The target was a glutaredoxin family protein from the Bacillus cereus group. Its site combined an acidic helix end and the adjoining loop with a second, glutamate-rich loop that led into an arginine and two valines.

Target sequence: MKTVIVYTKNNCPECEKVKFNLQWLPPEVKESHTFEYRNIDENKTHAEDLDDMGYSSVPVTFIEGEEEERVVGFQMGELQDLFGI

Starting antibody Fv: VH: QVQLVQSGAEVKKPGASVKVSCKAFGYTFTDDSIHWVRQAPGQGLEWVGWINPDTGRTRYAQKFQGRVTMTRDTSISTAYMELSRLRSDDTAVYYCARTEKGSRTPFESWGQGTMVTVSS VL: DIQMTQSPSSVSASVGDRVTIACQASQYIDLSFNWYQQRPGKAPQLLIYKVSTLESGVPSRFSGSGSGTDFTLTINSLQPEDFATYYCQQRYFKTFTFGGGTKLEIK

Predicted structure:
């Protein structure tokens, strides 16, 4: 079981595109992953962590432990690559 | 104290392969990524690729795709970079460098470099 | 591919001078931007990360600024040990790109 981390904010159309695409992943992928959404408007620690990664904007998506493969913004092909599809 | 110790200098002919090693000390080898960076004589730094020592996952710069292979042996905390079908313009110092996973500070530790000379 | 363009490629300066080195990314890279210093015959060393944060042990005469695509390194009151080559780097994308380097020479 791997954890997928998605940094988001309020009123973020690109974040909604990511959420929608993650919702439609193949069932076998969804069943093998836990999804954690970190809203930077709701928790300052999330905003600080994202800033420390060198990003000031969202969405940012990665699998915990594989941070070098993070996807910045909504990029459907790169999101699919995270899961090997 | 973090330390990356690389294998010694190599002299190769065009068309050959070279395998450079990078042994890690002073941290848990599988916690961090290892990057490879090269520098031709009198030239700038060029990123070659990285390996995640825990998973063995790699990513290579497009220029090296198909000629470079990065591997590791976790039992001896050692990363390897193999470059095949060598050309004279592959003559360079090859560095390994460490980045903590989840760290915000890439390439905090560097190996001493390995000179690879490709000549006929 | 993203390009990192450094300018100037070399600069001659005297001890005590103020020097500014520029780096421009061909695409937006947010704050995922670092500076390295390389002395002759040595491996590079991290100088500044996240645009403006000095690595431990780096003197306060070094500073970094910028955002997005345009970044600068400033060295106030140059010292003899500052004569080296400086490289910028982006880490925003899945591949890492260095600038071409700026050689700082004593005048």
């Amino acid at each position: 079981m791997k954890t997928v981390i998605v940094y988001t904010k309020n009123n973020c159309p690109e974040c909604e595109k990511v959420k929608f695409n993650l919702q439609w992943l193949p069932p076998e992928v969804k069943e093998s992953h836990t999804f954690e959404y970190r809203n930077i408007d709701e928790n300052k620690t999330h905003a600080e962590d994202l800033d420390d990664m060198g990003y000031s904007s969202v969405p940012v998506t990665f699998i915990e432990g594989e941070e070098e493969e993070r996807v910045v913004g909504f990029q459907m092909g790169e999101l699919q690559d995270l899961f090997g599809i | 104290q973090v330390q990356l110790v690389q294998s010694g200098a190599e002299v190769k002919k065009p068309g050959a392969s070279v395998k450079v090693s990078c042994k890690a000390f002073g941290y848990t080898f599988t916690d961090d990524s290892i990057h490879w960076v090269r520098q031709a004589p009198g030239q700038g730094l060029e990123w070659v690729g990285w390996i995640n020592p825990d998973t063995g996952r790699t990513r290579y710069a497009q220029k090296f795709q198909g000629r470079v292979t990065m591997t590791r042996d976790t039992s001896i905390s050692t990363a390897y970079m193999e470059l095949s079908r060598l050309r004279s313009d592959d003559t360079a110092v090859y560095y390994c460098a460490r980045t903590e996973k989840g760290s915000r500070t890439p390439f905090e530790s560097w190996g001493q470099g390995t000179m690879v000379t490709v000549s006929s | 591919d993203i390009q990192m363009t450094q300018s100037p490629s070399s600069v001659s300066a005297s001890v005590g001078d103020r020097v500014t080195i520029a780096c421009q990314a061909s695409q937006y890279i947010d704050l995922s931007f670092n500076w390295y210093q390389q002395r002759p015959g040595k491996a590079p060393q991290l100088l500044i990360y996240k645009v403006s944060t000095l690595e431990s042990g780096v003197p306060s005469r070094f500073s970094g600024s910028g955002s997005g695509t345009d970044f600068t390194l400033t060295i106030n009151s140059l010292q003899p040990e500052d004569f080296a080559t400086y490289y910028c780097q982006q880490r925003y994308f899945k591949t890492f790109t260095f600038g071409g380097g700026t050689k700082l020479e004593i005048k």

All structures and binding outcomes described here were computed, and none was measured. Numbering runs sequentially along each chain rather than by an antibody scheme. Binder residues are labelled VH or VL, and unlabelled residues belong to the target. The template is the best design at each point, initially the starting Fv.

## Variant 1

VL Ser32 to Thr changed a CDR-L1 residue that hydrogen-bonded to the backbone of Gly54. The variant underperformed in silico. It could not be placed reliably on the target, perhaps because the added methyl group crowded a close approach between backbones.

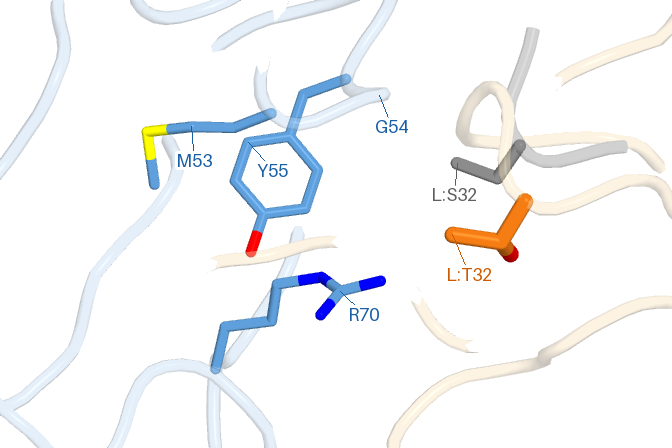
VL Ser32 to Thr near Gly54 and Tyr55, with the old side chain gray, the new one orange and target residues blue. Here and below, any dashes link polar atoms that lie close in one sampled model; only those that persist from model to model count as bonds in the text.

## Variant 2

VL Leu31 to Lys was paired with VL Tyr92 to Ile. The leucine lay against Gly54, sharing a backbone hydrogen bond, and the tyrosine rested on Tyr55 and Val72. The pair was predicted to weaken binding. No dependable complex emerged, and either mutation may have disturbed nonpolar packing.

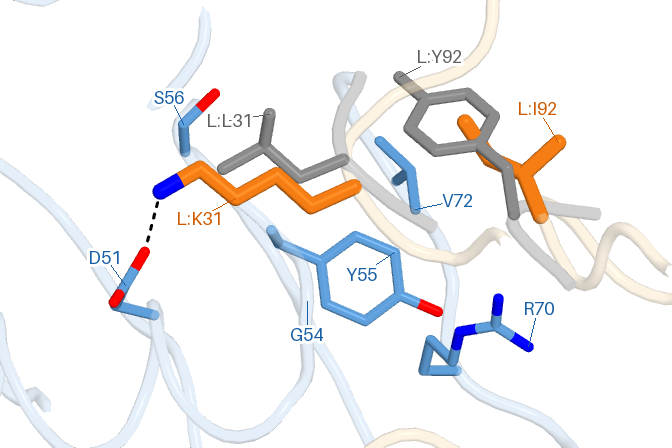
VL Leu31 to Lys and VL Tyr92 to Ile, near Gly54, Tyr55 and Val72.

## Variant 3

In CDR-L3, VL Tyr92 to Phe altered the ring against Tyr55 and Val72, while VL Lys94 to Pro replaced a salt-bridge partner of Glu69. This combination was computed to be unfavorable. Its placement was uncertain, but the missing hydroxyl, the lost charge or proline's rigidity could each have contributed.

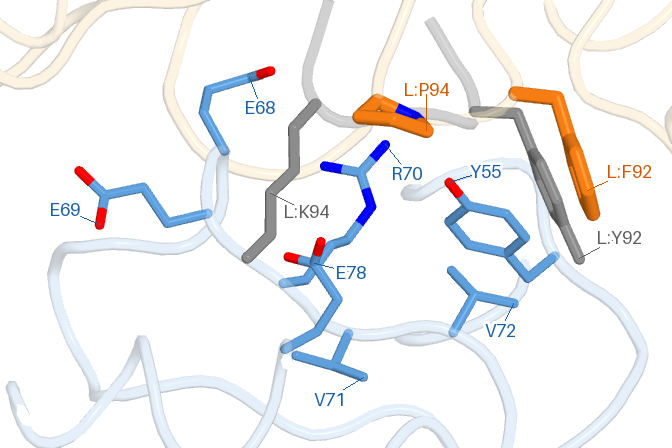
VL Tyr92 to Phe and VL Lys94 to Pro, near Tyr55, Glu69 and Val72.

## Variant 4

VH Gly102 to Arg changed a CDR-H3 residue that only grazed Glu67. By the model, this variant was far more likely to bind, and it became the template.

The arginine merely brushed Asp52 and Met53, so its own contacts did not explain the gain. Elsewhere, VH Asn52 gained a hydrogen bond to Glu68, and VH Arg57 traded its Glu66 salt bridge for contact with Glu69. Added positive charge may have suited the acidic surface, or replacing glycine may have steadied the loop.

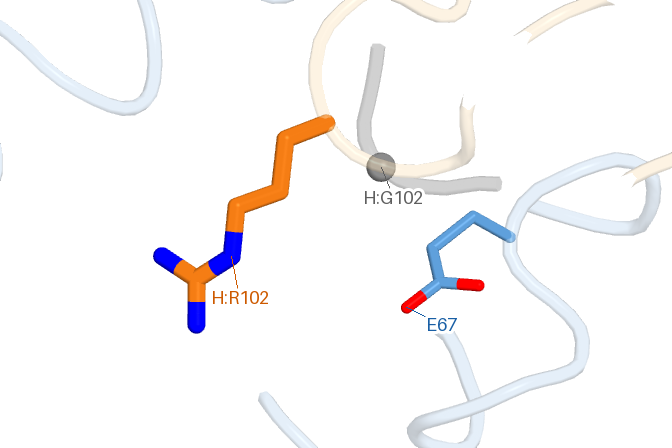
VH Gly102 to Arg, shown with Glu67.

## Variant 5

VH Thr55 to Ser came with VL Asp30 to His. The threonine touched Glu66, while the aspartate lay against Tyr55 and hydrogen-bonded to the side chain and backbone of Ser56. Predicted binding weakened sharply. No trustworthy arrangement was found; possibly the larger histidine could not reproduce the carboxylate's hydrogen bonds, though neither mutation was tested alone.

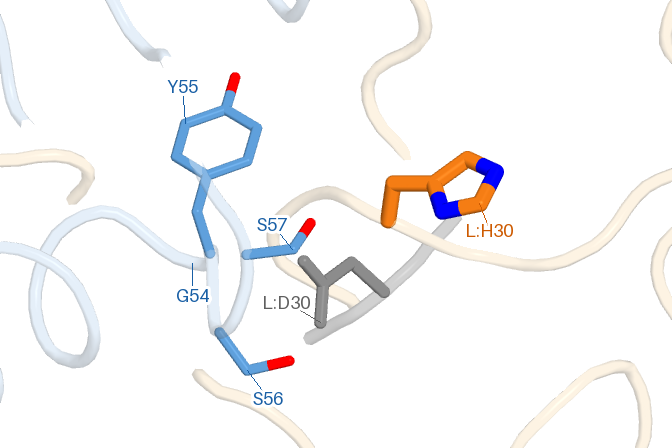
VL Asp30 to His, laid onto the earlier design's pose near Tyr55, Ser56 and Ser57.

## Variant 6

VH Lys101 to Gly and VH Arg104 to Glu replaced two basic CDR-H3 residues. Both touched Glu67, the lysine also meeting Gly65 and the arginine Met53. The variant greatly underperformed in silico. The glycine made no lasting contact, and the glutamate lay against Arg70. Making this loop more negative probably worked against the acidic site.

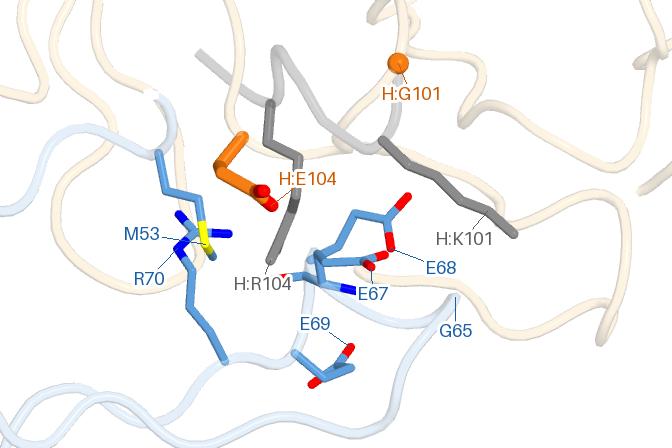
VH Lys101 to Gly and VH Arg104 to Glu, near Met53, Glu67 and Arg70.

## Variant 7

VH Lys101 to Tyr changed the residue against Gly65 and Glu67, and VL Leu31 to Asn the one against Gly54. Together they were computed to be highly unfavorable. Without a reliable complex, the cause remained open between lost charge or added bulk in CDR-H3 and lost nonpolar contact in CDR-L1.

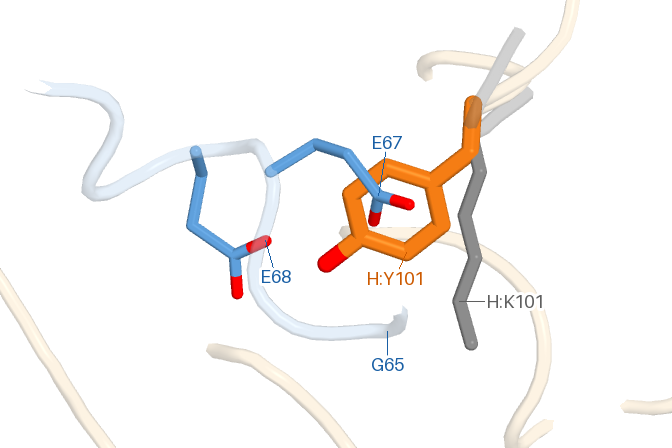
VH Lys101 to Tyr, laid onto the earlier design's pose near Gly65, Glu67 and Glu68.

## Variant 8

VH Ser33 to Gly was combined with VL Arg91 to Glu. The serine skimmed Glu68, and the arginine bonded through its backbone to Arg70, bringing like charges together. The model rated this variant less likely to bind.

The glutamate kept the backbone bond but formed no salt bridge. Glu68 exchanged its hydrogen bond with VH Asn52 for bonds with VH His35 and VH Trp50, and VH Arg59 lost its bridge to Glu69. This rearrangement may have outweighed any relief of repulsion.

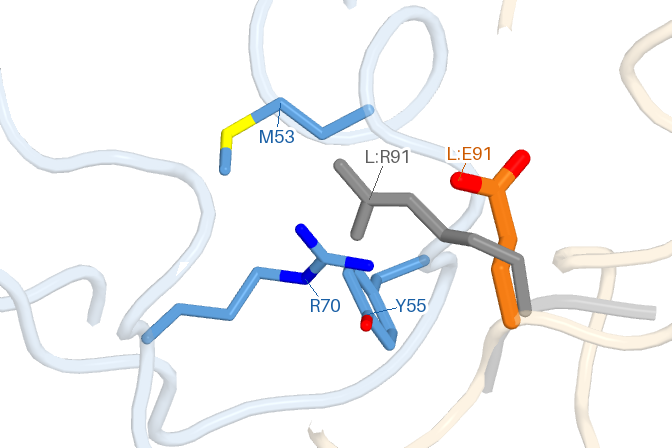
VL Arg91 to Glu, near Met53, Tyr55 and Arg70.

## Variant 9

VH Lys101 to Thr altered the contact with Gly65 and Glu67, and VL Ser32 to Lys replaced a hydrogen-bonding partner of Gly54. Binding was predicted to be much weaker. The complex was poorly defined, but together with variant 1 the result suggested little room for a larger residue at VL position 32.

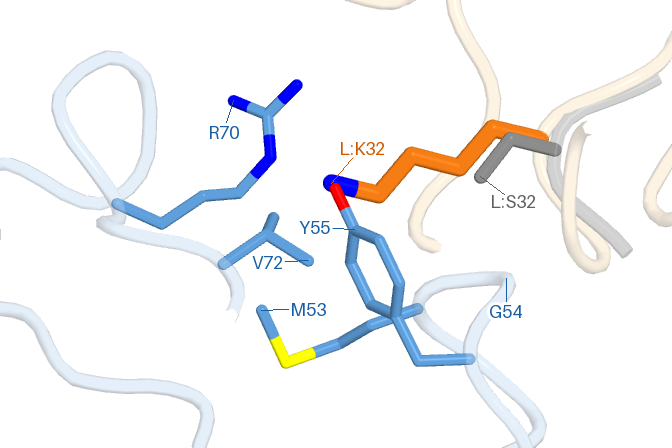
VL Ser32 to Lys, laid onto the earlier design's pose near Met53, Gly54 and Tyr55.

## Variant 10

VL Arg91 to Lys and VL Phe93 to Tyr changed two residues whose backbones bonded to Arg70; the phenylalanine also covered Val72. In silico, the pair underperformed. The lysine remained near Arg70's like charge, while the tyrosine touched Val71, Val72 and Glu78. Both that tyrosine and VL Lys94 lacked the earlier hydrogen bonds to Arg70, suggesting that the loop had shifted.

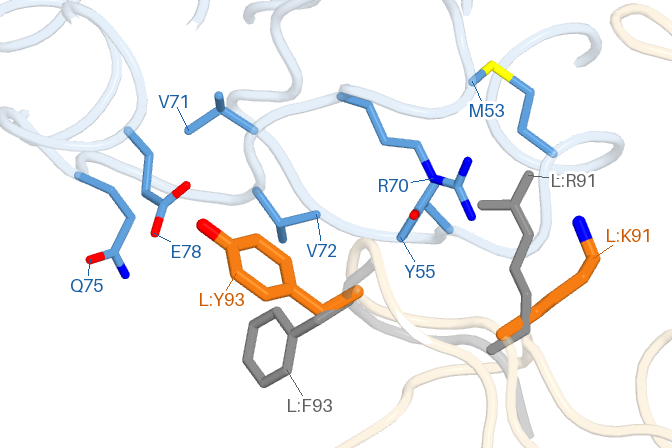
VL Arg91 to Lys and VL Phe93 to Tyr, near Arg70, Val72 and Glu78.

## Variant 11

VH Arg59 to Asn replaced a salt-bridge partner of Glu69, and VH Lys101 to Thr the residue against Gly65 and Glu67. Predicted binding was about unchanged, and the template was retained.

Neither new residue made much contact, but VH Asn52 gained a hydrogen bond to Glu69 and VH Arg57 one to the Asp81 backbone, perhaps compensating. Tolerance of the threonine here pointed to VL Lys32 as the likelier problem in variant 9.

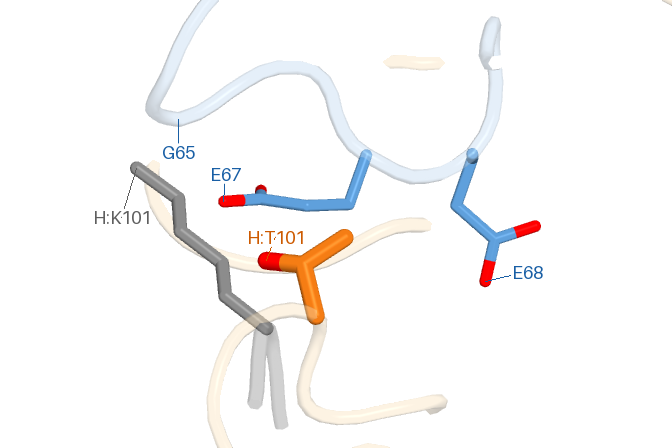
VH Lys101 to Thr, near Gly65, Glu67 and Glu68.

## Variant 12

VH Thr105 to His changed a residue lightly touching Asp52, alongside VL Tyr92 to Phe against Tyr55 and Val72. The computed effect was unfavorable. The histidine made no steady contact and the phenylalanine preserved the tyrosine's interactions, so the contacts offered little explanation.

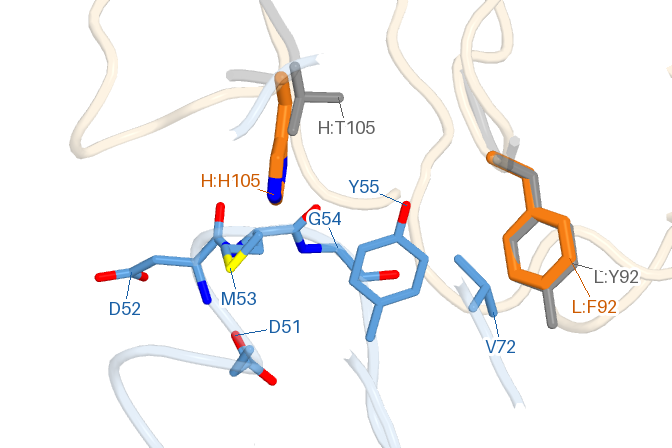
VH Thr105 to His and VL Tyr92 to Phe, near Asp52, Tyr55 and Val72.

## Variant 13

VH Ser33 to Asp, at the fringe of Glu68, accompanied VL Arg91 to Glu, at the backbone link to Arg70. This variant was far less likely to bind, by the model, and had no well-defined placement. It differed from variant 8 only by aspartate in place of glycine, so repulsion from Glu68 plausibly explained the steeper decline.

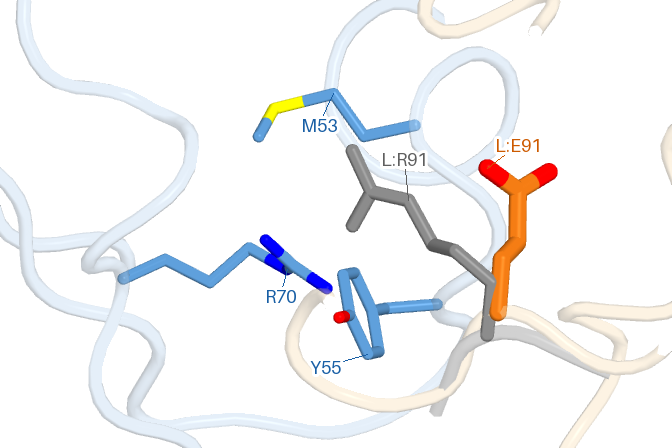
VL Arg91 to Glu, laid onto the earlier design's pose near Met53, Tyr55 and Arg70.

## Variant 14

VL Lys94 to Pro was made alone. In this template, the lysine touched Glu69, hydrogen-bonded to the Arg70 backbone and formed a salt bridge with Glu78. The mutation was predicted to weaken binding greatly. Proline only grazed Glu68 and Arg70, and CDR-H2 lost bonds to Glu68 and Glu69. A rigid residue with neither charge nor a hydrogen-bond donor probably could not hold this target loop.

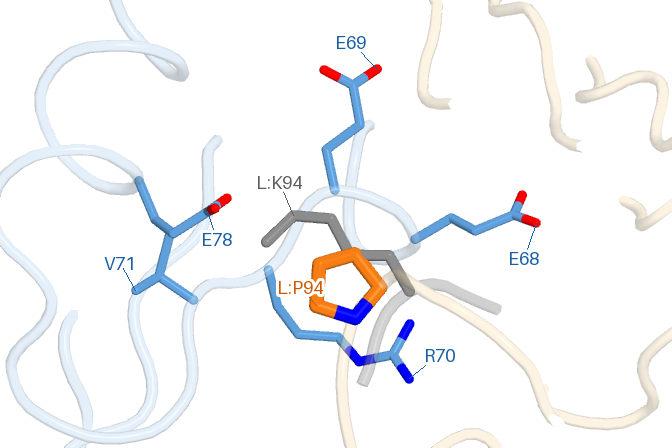
VL Lys94 to Pro, near Glu69, Arg70 and Glu78.

## Variant 15

VH Ser33 to Thr and VL Leu31 to Ile introduced beta-branched residues where serine had skimmed Glu68 and leucine had met Gly54. The variant outperformed the template in silico, and both mutations were carried forward.

The threonine pressed against Glu68 and hydrogen-bonded to it. The isoleucine kept the Gly54 backbone bond and extended its packing to Asp51 and Tyr55, while VH Arg102 gained a salt bridge with Glu67. Both mutations appeared to improve the fit, though their contributions could not be separated.

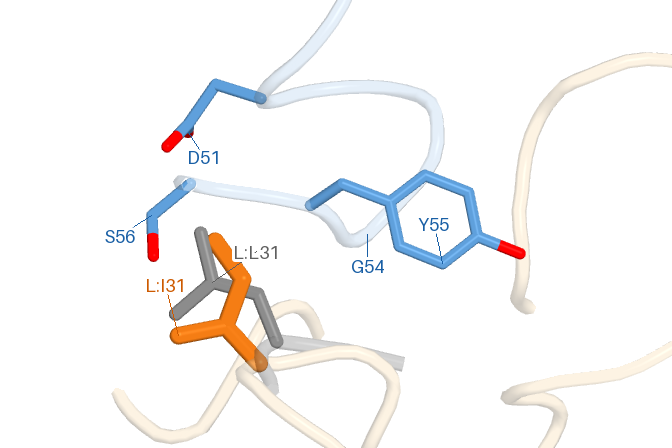
VL Leu31 to Ile, near Asp51, Gly54 and Tyr55.

## Variant 16

VH Pro106 to Tyr and VL Phe96 to Ala changed residues with no persistent target contact. The pair was computed to be favorable, giving a new template.

The tyrosine just reached Asp52 and the alanine made no steady contact, suggesting an indirect effect through loop shape. VH Lys101 gained a salt bridge to Asp52 as VL Lys50 lost one, VH Ser103 bonded through its backbone to Arg70, and VL Arg91 bonded to the Glu68 backbone.

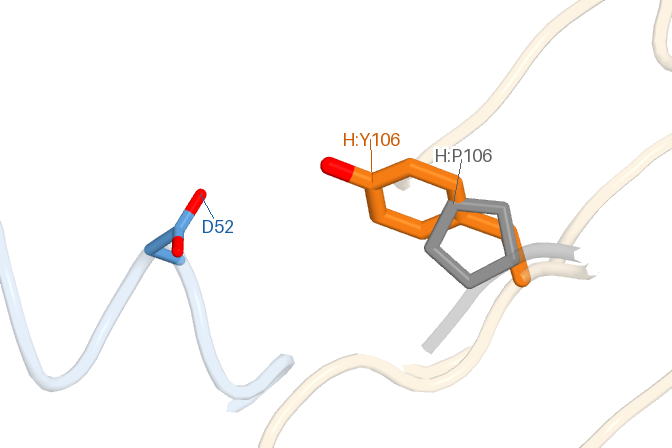
VH Pro106 to Tyr, shown with Asp52.

## Variant 17

VH Ser103 to Met came with VH Arg104 to Gly. The serine touched Met53 and Glu67 and bonded to Arg70, and the arginine formed a salt bridge with Asp52. Binding was predicted to weaken. Methionine kept the packing without the hydrogen bond, and glycine lost contact. A restored bridge from VL Lys50 to Asp52 apparently did not make up the difference.

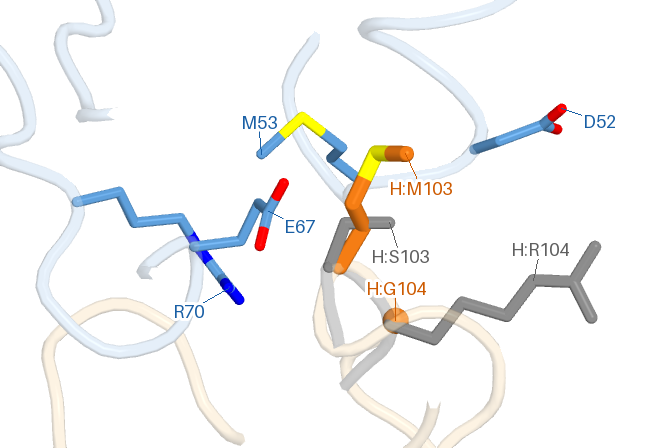
VH Ser103 to Met and VH Arg104 to Gly, near Asp52, Met53, Glu67 and Arg70.

## Variant 18

VL Phe93 to Pro replaced the ring on Val72, and VL Lys94 to Pro the partner of Glu69, Arg70 and Glu78. The variant underperformed by a wide margin in silico. The first proline lay against Tyr55 and Arg70, the second scarcely met the target, and CDR-L1 lost its hydrogen bonds to Ser57. As variant 14 suggested, replacing the lysine could alone have accounted for much of this.

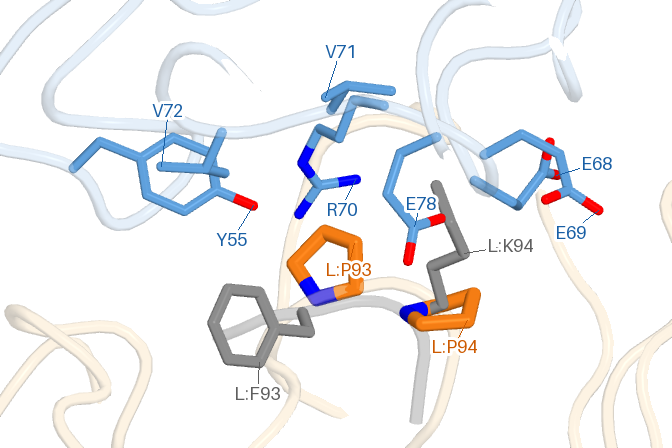
VL Phe93 to Pro and VL Lys94 to Pro, near Tyr55, Arg70, Val72 and Glu78.

## The resulting design

Variant 16 was the best overall and, by the model, far more likely to bind than the start. It carried VH Ser33 to Thr, VH Gly102 to Arg, VH Pro106 to Tyr, VL Leu31 to Ile and VL Phe96 to Ala.

Final Fv: VH: QVQLVQSGAEVKKPGASVKVSCKAFGYTFTDDTIHWVRQAPGQGLEWVGWINPDTGRTRYAQKFQGRVTMTRDTSISTAYMELSRLRSDDTAVYYCARTEKRSRTYFESWGQGTMVTVSS VL: DIQMTQSPSSVSASVGDRVTIACQASQYIDISFNWYQQRPGKAPQLLIYKVSTLESGVPSRFSGSGSGTDFTLTINSLQPEDFATYYCQQRYFKTATFGGGTKLEIK

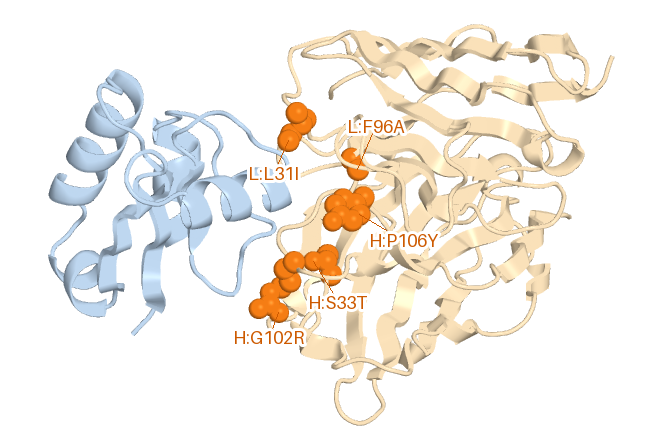
The final complex, with the target pale blue, the binder pale orange and side chains that differ from the start as orange spheres.

The predictions favored basic side chains facing the target's acids: VH Arg102 at Glu67, VH Arg104 at Asp52 and VL Lys94 at Glu78. Not every charge was essential, since VH Arg59 and VH Lys101 could be replaced together in an earlier template. Glu68 was best met by neutral hydrogen-bond donors, VH Thr33 and VH Asn52.

Along Gly54 to Ser57, the model preferred a close fit from hydrogen-bonding VL Asp30, nonpolar VL Ile31 and small VL Ser32, with aromatic VL Tyr92 and VL Phe93 covering the Tyr55 and Val72 patch. Although most evidence came from paired mutations, the predictions argued against acidic residues at VH 33 and VH 104, larger ones at VL 32, polar ones at VL 31, replacing VL Arg91 or VL Tyr92, and proline at VL 94.